The target was a NinX family phage protein from Ralstonia solanacearum.

Target sequence: RLPDHYWERRVKVAELQGALLDYWVVRAQGDEPAYIWQNGARCASRNGIPVRYSSDWAQGGPLIESGLITLLYLPIDERGKLGTWEASFSDETGFEATNPLVAAMRAYVASAFGPEVPDETPAFSASAKRGIGKR

Starting nanobody (VHH), numbered sequentially along the chain: EVQLVESGGGLVQAGGSLRLSCAASGSFSSRASLRWYRQAPGKQRELVASILADGTALYVDSVKGRFTISRDNAENTLYLQMNSLKPEDTAVYYCWDYPGLLSGIEYWGQGTQVTVSS

Predicted starting complex, target first:
């Protein structure tokens, strides 16, 4: 409603990964995310606590259950050792990724916000600055 | 009724290169993969390469290091760069917009013939 969509960049949920994906998972749960520094990298946080929904099964697994997310393995080779995962929250075409938790968290975010979200990529650009461009 | 048109095939000597293109009449799927398949005479159609919506590319072992899949979202076009071609790569090549297992509908183009002479 406010003019945030006026100059707001948008990204496809299918392309979210890492801290940006985790950021939107926090929003999909109804909370306000932020970014924090941990071990030289940006990490999403929920109420000041670092979160890694898309890379930690203990964190993301419960959201698969609560979000009613379907997961399917799609083998690429006949031996089944190379493949991708498709995750969906309904009968619609799902989200495909090489990591099942990434696919699932994308589906979780899309169930709340649809296929695109504002680009909340951290304002870190290999500069020595400590500021974030947007809060 | 998305229509897919493959092009760029031809006759090339072993060791040569070709770049295949796949143009779609509508938008490619935004959530799942785009794929190249090939079918040699008398053989089953096989997956060659896949590119996911996030840009991740996957290849079967027989083409790794020689083929590169890419997409151009502005041109709504999928590409397959084929280098160091071998006679074993001779086949009709097809692109495919994977709609997900739940959709149930698949559309194939006529393909483009690639012939690699020894």
């Amino acid at each position: 409603r406010l003019p945030d969509h006026y100059w707001e960049r948008r990204v496809k949920v299918a392309e979210l990964q890492g801290a940006l994906l985790d950021y939107w998972v926090v929003r999909a749960q109804g909370d306000e995310p932020a970014y924090i520094w941990q071990n030289g990298a940006r990490c999403a946080s929920r109420n000041g606590i670092p979160v890694r929904y898309s890379s930690d099964w203990a964190q993301g697994g419960p959201l698969i259950e609560s979000g009613l997310i379907t997961l399917l393995y799609l083998p690429i080779d006949e031996r089944g050792k190379l493949g991708t995962w498709e995750a969906s929250f309904s009968d619609e075409t799902g989200f495909e990724a090489t990591n099942p938790l990434v696919a699932a968290m994308r589906a979780y975010v899309a169930s709340a916000f649809g296929p695109e979200v504002p680009d909340e990529t951290p304002a870190f650009s290999a500069s020595a600055k400590r500021g974030i461009g947007k809060r | 009724e998305v229509q897919l048109v493959e092009s760029g095939g031809g006759l090339v000597q072993a060791g040569g290169s070709l770049r295949l293109s796949c143009a779609a009449s509508g938008s490619f799927s935004s959530r799942a993969s785009l794929r190249w398949y090939r079918q040699a005479p008398g053989k089953q159609r096989e997956l060659v390469a896949s590119i996911l919506a996030d840009g991740t590319a996957l290849y079967v072992d027989s083409v790794k290091g020689r083929f590169t899949i890419s997409r151009d979202n502005a041109e709504n076009t999928l590409y397959l760069q084929m280098n160091s071609l071998k006679p074993e790569d001779t086949a009709v090549y097809y692109c495919w917009d994977y709609p997900g297992l739940l959709s149930g509908i698949e559309y194939w183009g006529q393909g483009t013939q690639v012939t690699v002479s020894s």

Binding was never measured, and every structure and outcome described here was predicted by a model.

The mutant S30->D + L101->R gave a predicted gain and became the parent sequence. In CDR3, L101 had rested against target L72 and L74, whereas the arginine hydrogen-bonded to target T70 and S88. Position 30, in CDR1, remained at the edge of the interface. The new polar contacts may have helped, but the two mutations were not separated.

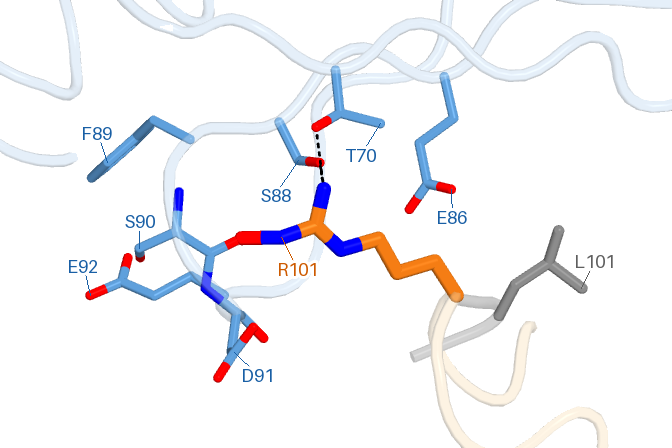
L101->R near target T70 and S88, with the old side chain in gray, the new one in orange and target residues in blue. These views use one predicted model apiece and draw its polar contacts as dashes; only those that persist from model to model count as bonds in the text.

L52->P + D54->Y caused a large predicted loss, with no reliable binding mode. In the parent CDR2, L52 lay against target T84, E96 and A97, and D54 formed a salt bridge with target R106. Tyrosine could not supply that charge, and proline may have distorted the loop.

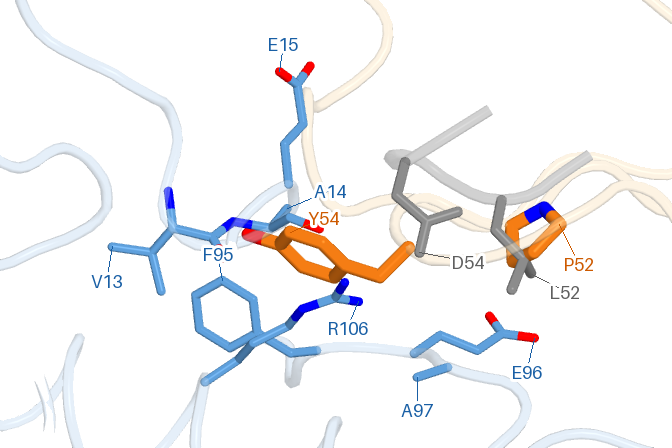
L52->P + D54->Y on the parent pose, with target E96, A97 and R106.

D54->S + Y98->F was far less likely to bind, by the model, and could not be placed with confidence. Binder Y98 had no persistent target contact in this parent, so removal of the salt bridge to target R106 was the likelier cause.

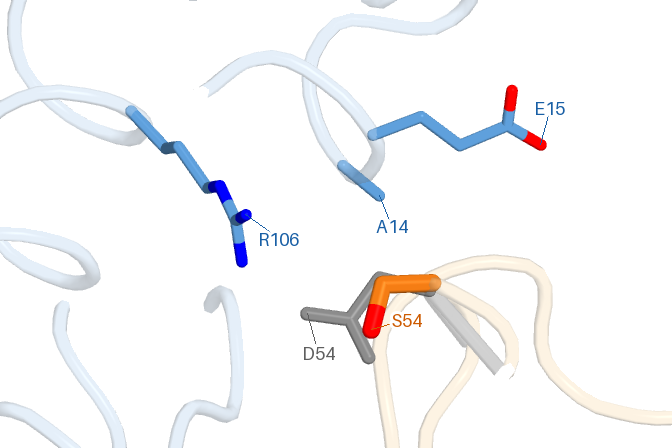
D54->S beside target A14, E15 and R106.

T56->W + L102->K was predicted to bind much more weakly. Binder T56 had only grazed target T98, while binder L102 lay against target D91. A lysine might have paired with that aspartate, but no dependable complex emerged, and the contacts did not reveal which mutation was responsible.

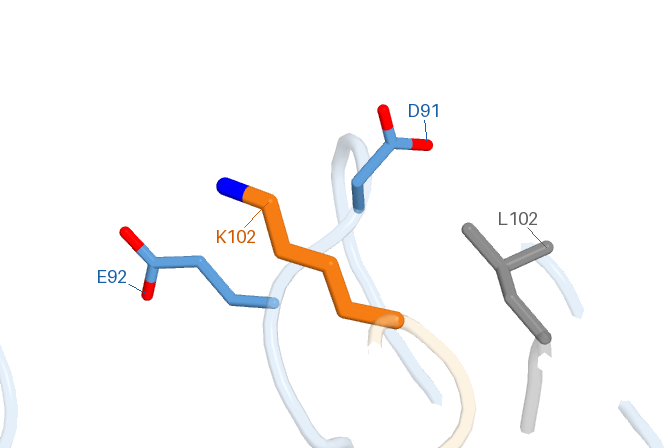
L102->K on the parent pose, with target D91 and E92.

Y98->R + L102->Y + I105->P was predicted to bind more tightly and was carried forward. Position 102 left target D91, and its new ring settled on target L72 and L74, while binder R101 took over the contact with D91. Neither R98 nor P105 of the binder touched the target consistently. Covering the hydrophobic leucine pair plausibly helped, although effects on loop shape could not be excluded.

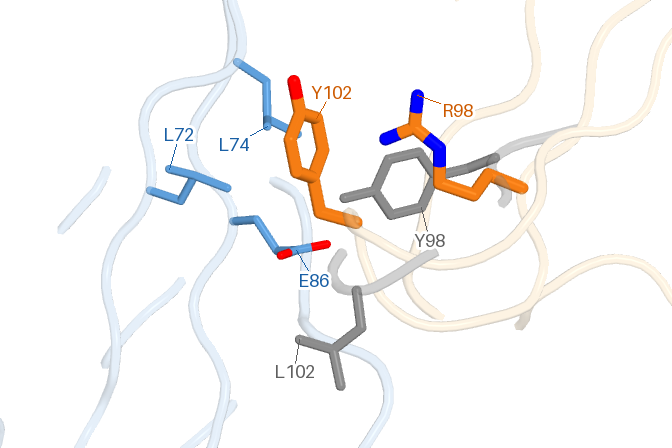
Y98->R + L102->Y with target L72, L74 and E86, the old binder laid onto the new pose.

With S33->Y + L52->D, the predicted loss was large and the binding mode uncertain. Binder S33 had hydrogen-bonded to target E96 through both backbone and side chain. Tyrosine probably crowded this site, while aspartate replaced a hydrophobic neighbor of the same glutamate with a potentially repulsive charge.

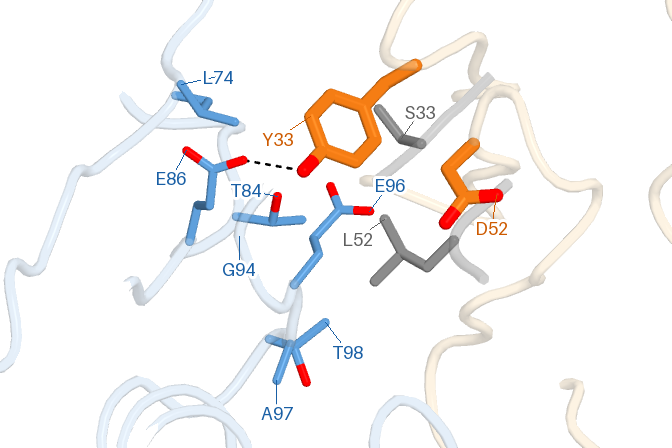
S33->Y + L52->D around target T84, E96 and A97.

A32->H + S103->R left predicted binding essentially unchanged and was not retained. Binder H32 gained a hydrogen bond to target E86 and framework L47 reached target D77, but binder R35 lost its salt bridge to target E96. These changes may have offset each other. Position 103 made no lasting contact with either side chain.

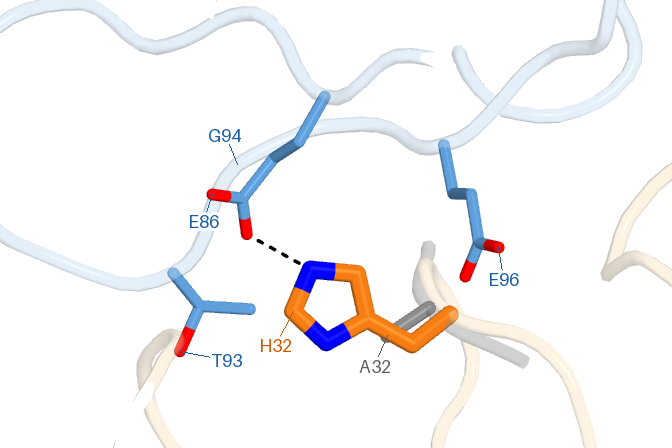
A32->H near target E86 and E96.

The double reversion R101->L + Y102->L was less likely to bind, by the model. Binder L102 still covered target L72 and L74, while position 101 left target D91 for E86, T93, G94 and E96. Leucine may have suited these acidic surroundings less well than arginine, though the missing aromatic ring could also have mattered.

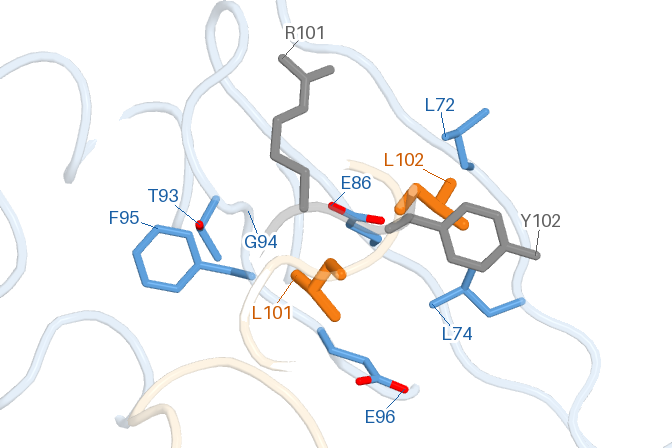
R101->L + Y102->L with target L72, L74, E86 and T93.

A large predicted loss followed S29->G + A53->S + T56->F, for which no convincing complex was found. Binder S29 had lacked a stable contact, and positions 53 and 56 had merely brushed the target, near A14 and T98 respectively. Such light contacts did not explain the result.

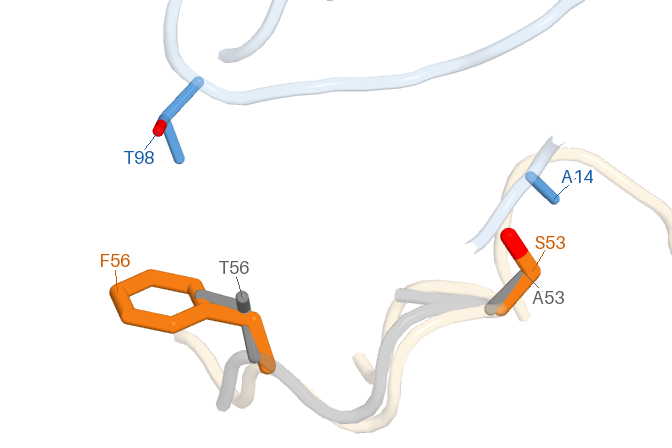
A53->S + T56->F beside target A14 and T98.

T56->N + Y102->W was predicted to bind more weakly. Position 56 kept its marginal contact with target T98, but tryptophan covered only target L72, where tyrosine had also reached L74. The larger ring appeared to fit this patch less well, and a new salt bridge from binder R98 to target E86 did not make up the difference.

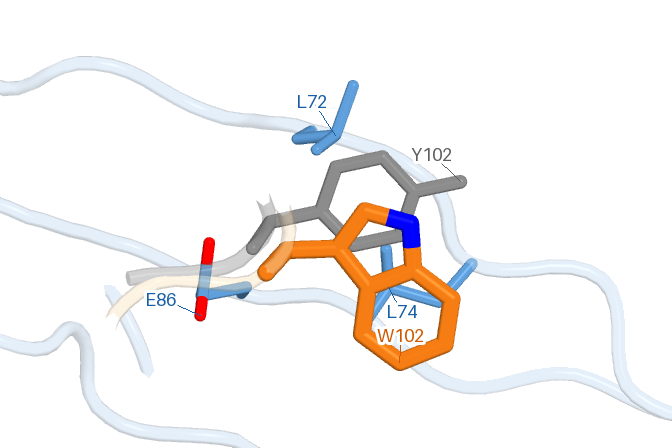
Y102->W with target L72, L74 and E86.

R31->K + R101->L produced a predicted loss. The lysine preserved packing along target T93 to F95 and the main-chain hydrogen bond with target E96, but lacked the hydrogen bond that arginine had made to the T93 backbone. Binder L101 again abandoned target D91, so either mutation could have contributed.

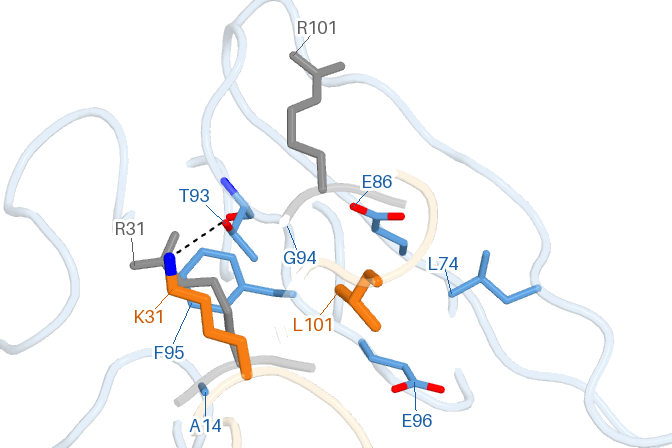
R31->K + R101->L near target E86, T93, G94 and F95.

By the model, S33->H + S50->W was much less likely to bind, and its placement was unresolved. The mutant removed the serine hydroxyl that had bonded to target E96 and put a bulky ring where binder S50 had just reached target I76. Crowding was a plausible cause at both sites.

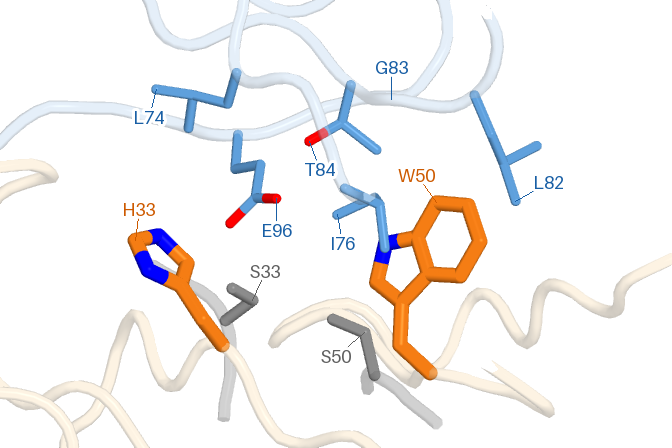
S33->H + S50->W beside target I76 and E96.

S29->F + L52->P + Y59->G brought a large predicted loss and no trustworthy binding mode. Of these binder residues, only L52 had made substantial contact, with target T84, E96 and A97. Every mutant replacing it fared badly, although none changed it alone.

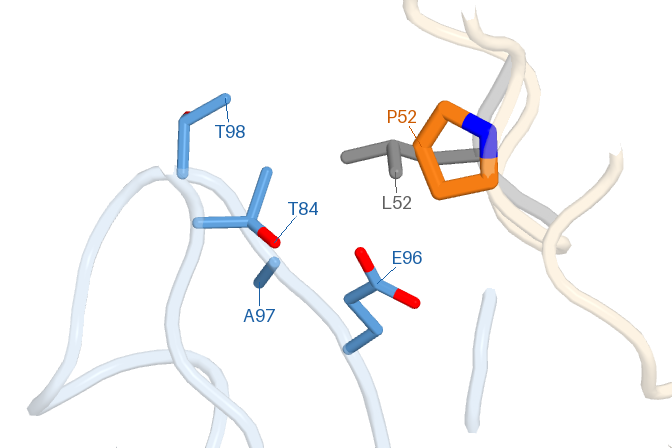
L52->P on the parent pose, with target T84, E96 and A97.

D54->Q + P99->L + G100->F was predicted to bind far more weakly, with no well-defined complex. Binder P99 and G100 had only skimmed target T93, whereas binder D54 had paired with target R106. Like tyrosine and serine before it, glutamine was uncharged, which suggested a need for that salt bridge.

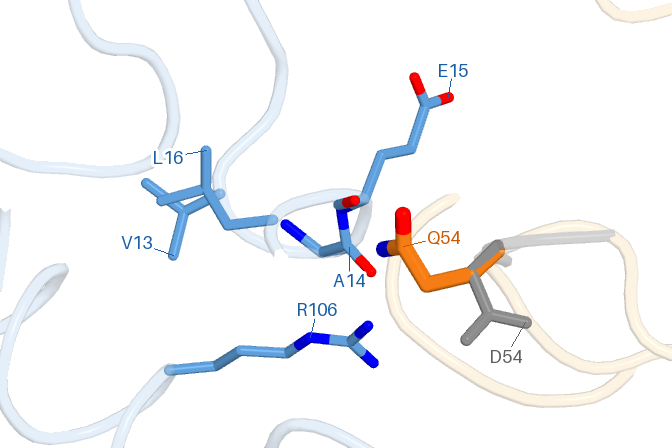
D54->Q on the parent pose, with target E15 and R106.

For Y59->P + G100->K, the model predicted a large loss. Position 59 gave up a faint contact with target L82, and position 100 stayed loosely beside target T93. The contacts offered little explanation, though adding proline or removing glycine might have strained the binder backbone.

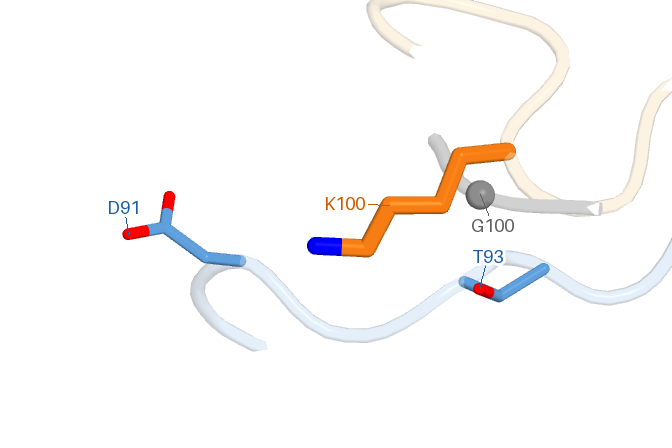
G100->K near target D91 and T93.

D30->S + R31->K + R101->L was far less likely to bind, by the model. The hydrogen bond to the target T93 backbone and the packing against target D91 disappeared again. Because R31->K + R101->L had cost less in the same parent sequence, the additional loss pointed to D30->S. Binder D30 made little direct contact, so its contribution may have been electrostatic, perhaps through target K12.

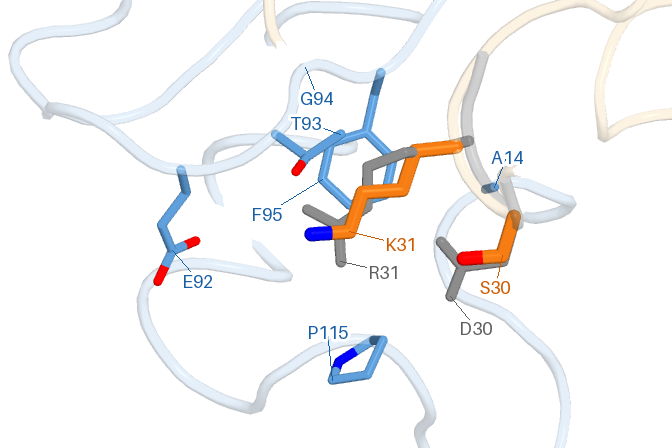
D30->S + R31->K with target A14, T93, F95 and P115.

A32->H + P99->E was more likely to bind, by the model, and became the parent sequence. Neither new side chain engaged the target firmly. Instead, binder L47 gained packing against target D77 and a backbone hydrogen bond to target E78, and binder R98 paired with target E86, while binder L52 released target T84. The benefit therefore seemed indirect. The earlier neutral result with H32 hinted at a role for E99 without isolating it.

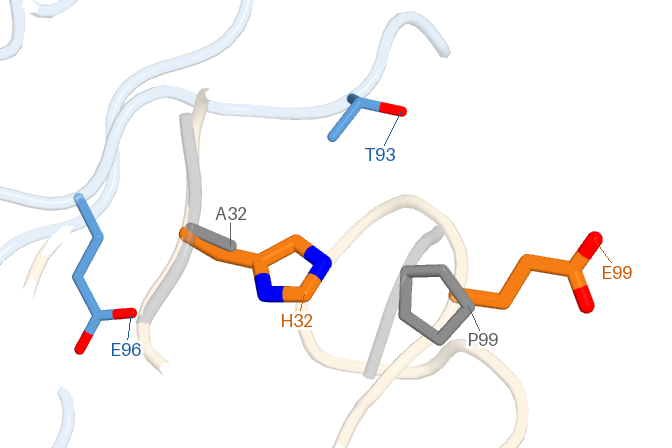
A32->H + P99->E near target T93 and E96.

Y59->R + R101->K led to a large predicted loss. The lysine kept the hydrogen bond that binder R101 had made to the target S90 backbone, and it formed a salt bridge with target D91. However, position 59 no longer grazed target L82, and binder L47 lost its contacts with target D77 and E78. Disruption on this flank may have outweighed the new charge pair.

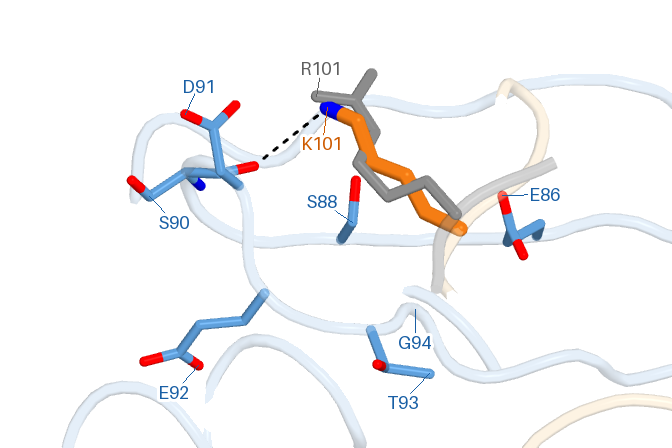
R101->K beside target S90 and D91.

The best design overall carried S30->D + A32->H + Y98->R + P99->E + L101->R + L102->Y + I105->P. Its interface was modelled with confidence, and it was predicted to bind much more tightly than the starting nanobody.

Final sequence: EVQLVESGGGLVQAGGSLRLSCAASGSFSDRHSLRWYRQAPGKQRELVASILADGTALYVDSVKGRFTISRDNAENTLYLQMNSLKPEDTAVYYCWDREGRYSGPEYWGQGTQVTVSS

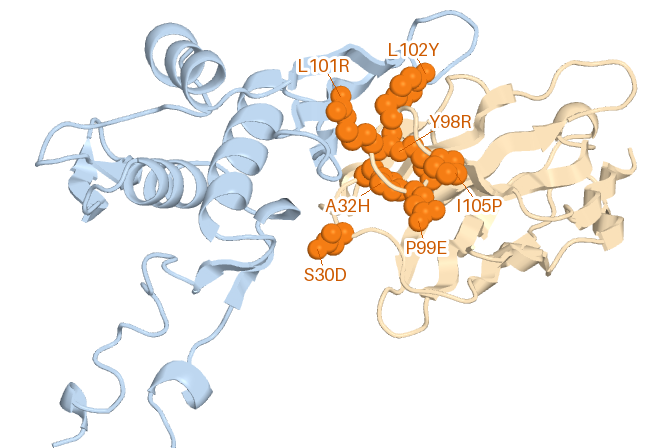
The whole final complex, with the target in pale blue, the binder in pale orange and the side chains that differ from the start as orange spheres.

Taken together, the predictions favored a binder that held target T93 to A97 with an arginine at position 31, a small hydrogen-bonding serine at 33 and a hydrophobic leucine at 52. They also favored complementary charge, with aspartates at 54 and 30 facing target R106 and K12, and arginines at 98 and 101 facing target E86 and D91. Tyrosine at 102 appeared best suited to target L72 and L74, while framework L47 extended the interface along target I76 to E78, apparently aided by the binder pair H32 and E99. The predictions disfavored mutants that neutralized position 54, replaced L52 or Y59, gave up D30, R31 or R101, or introduced bulky side chains at 33, 50, 56 or 100, although nearly all of these binder preferences were inferred from mutations made in combination.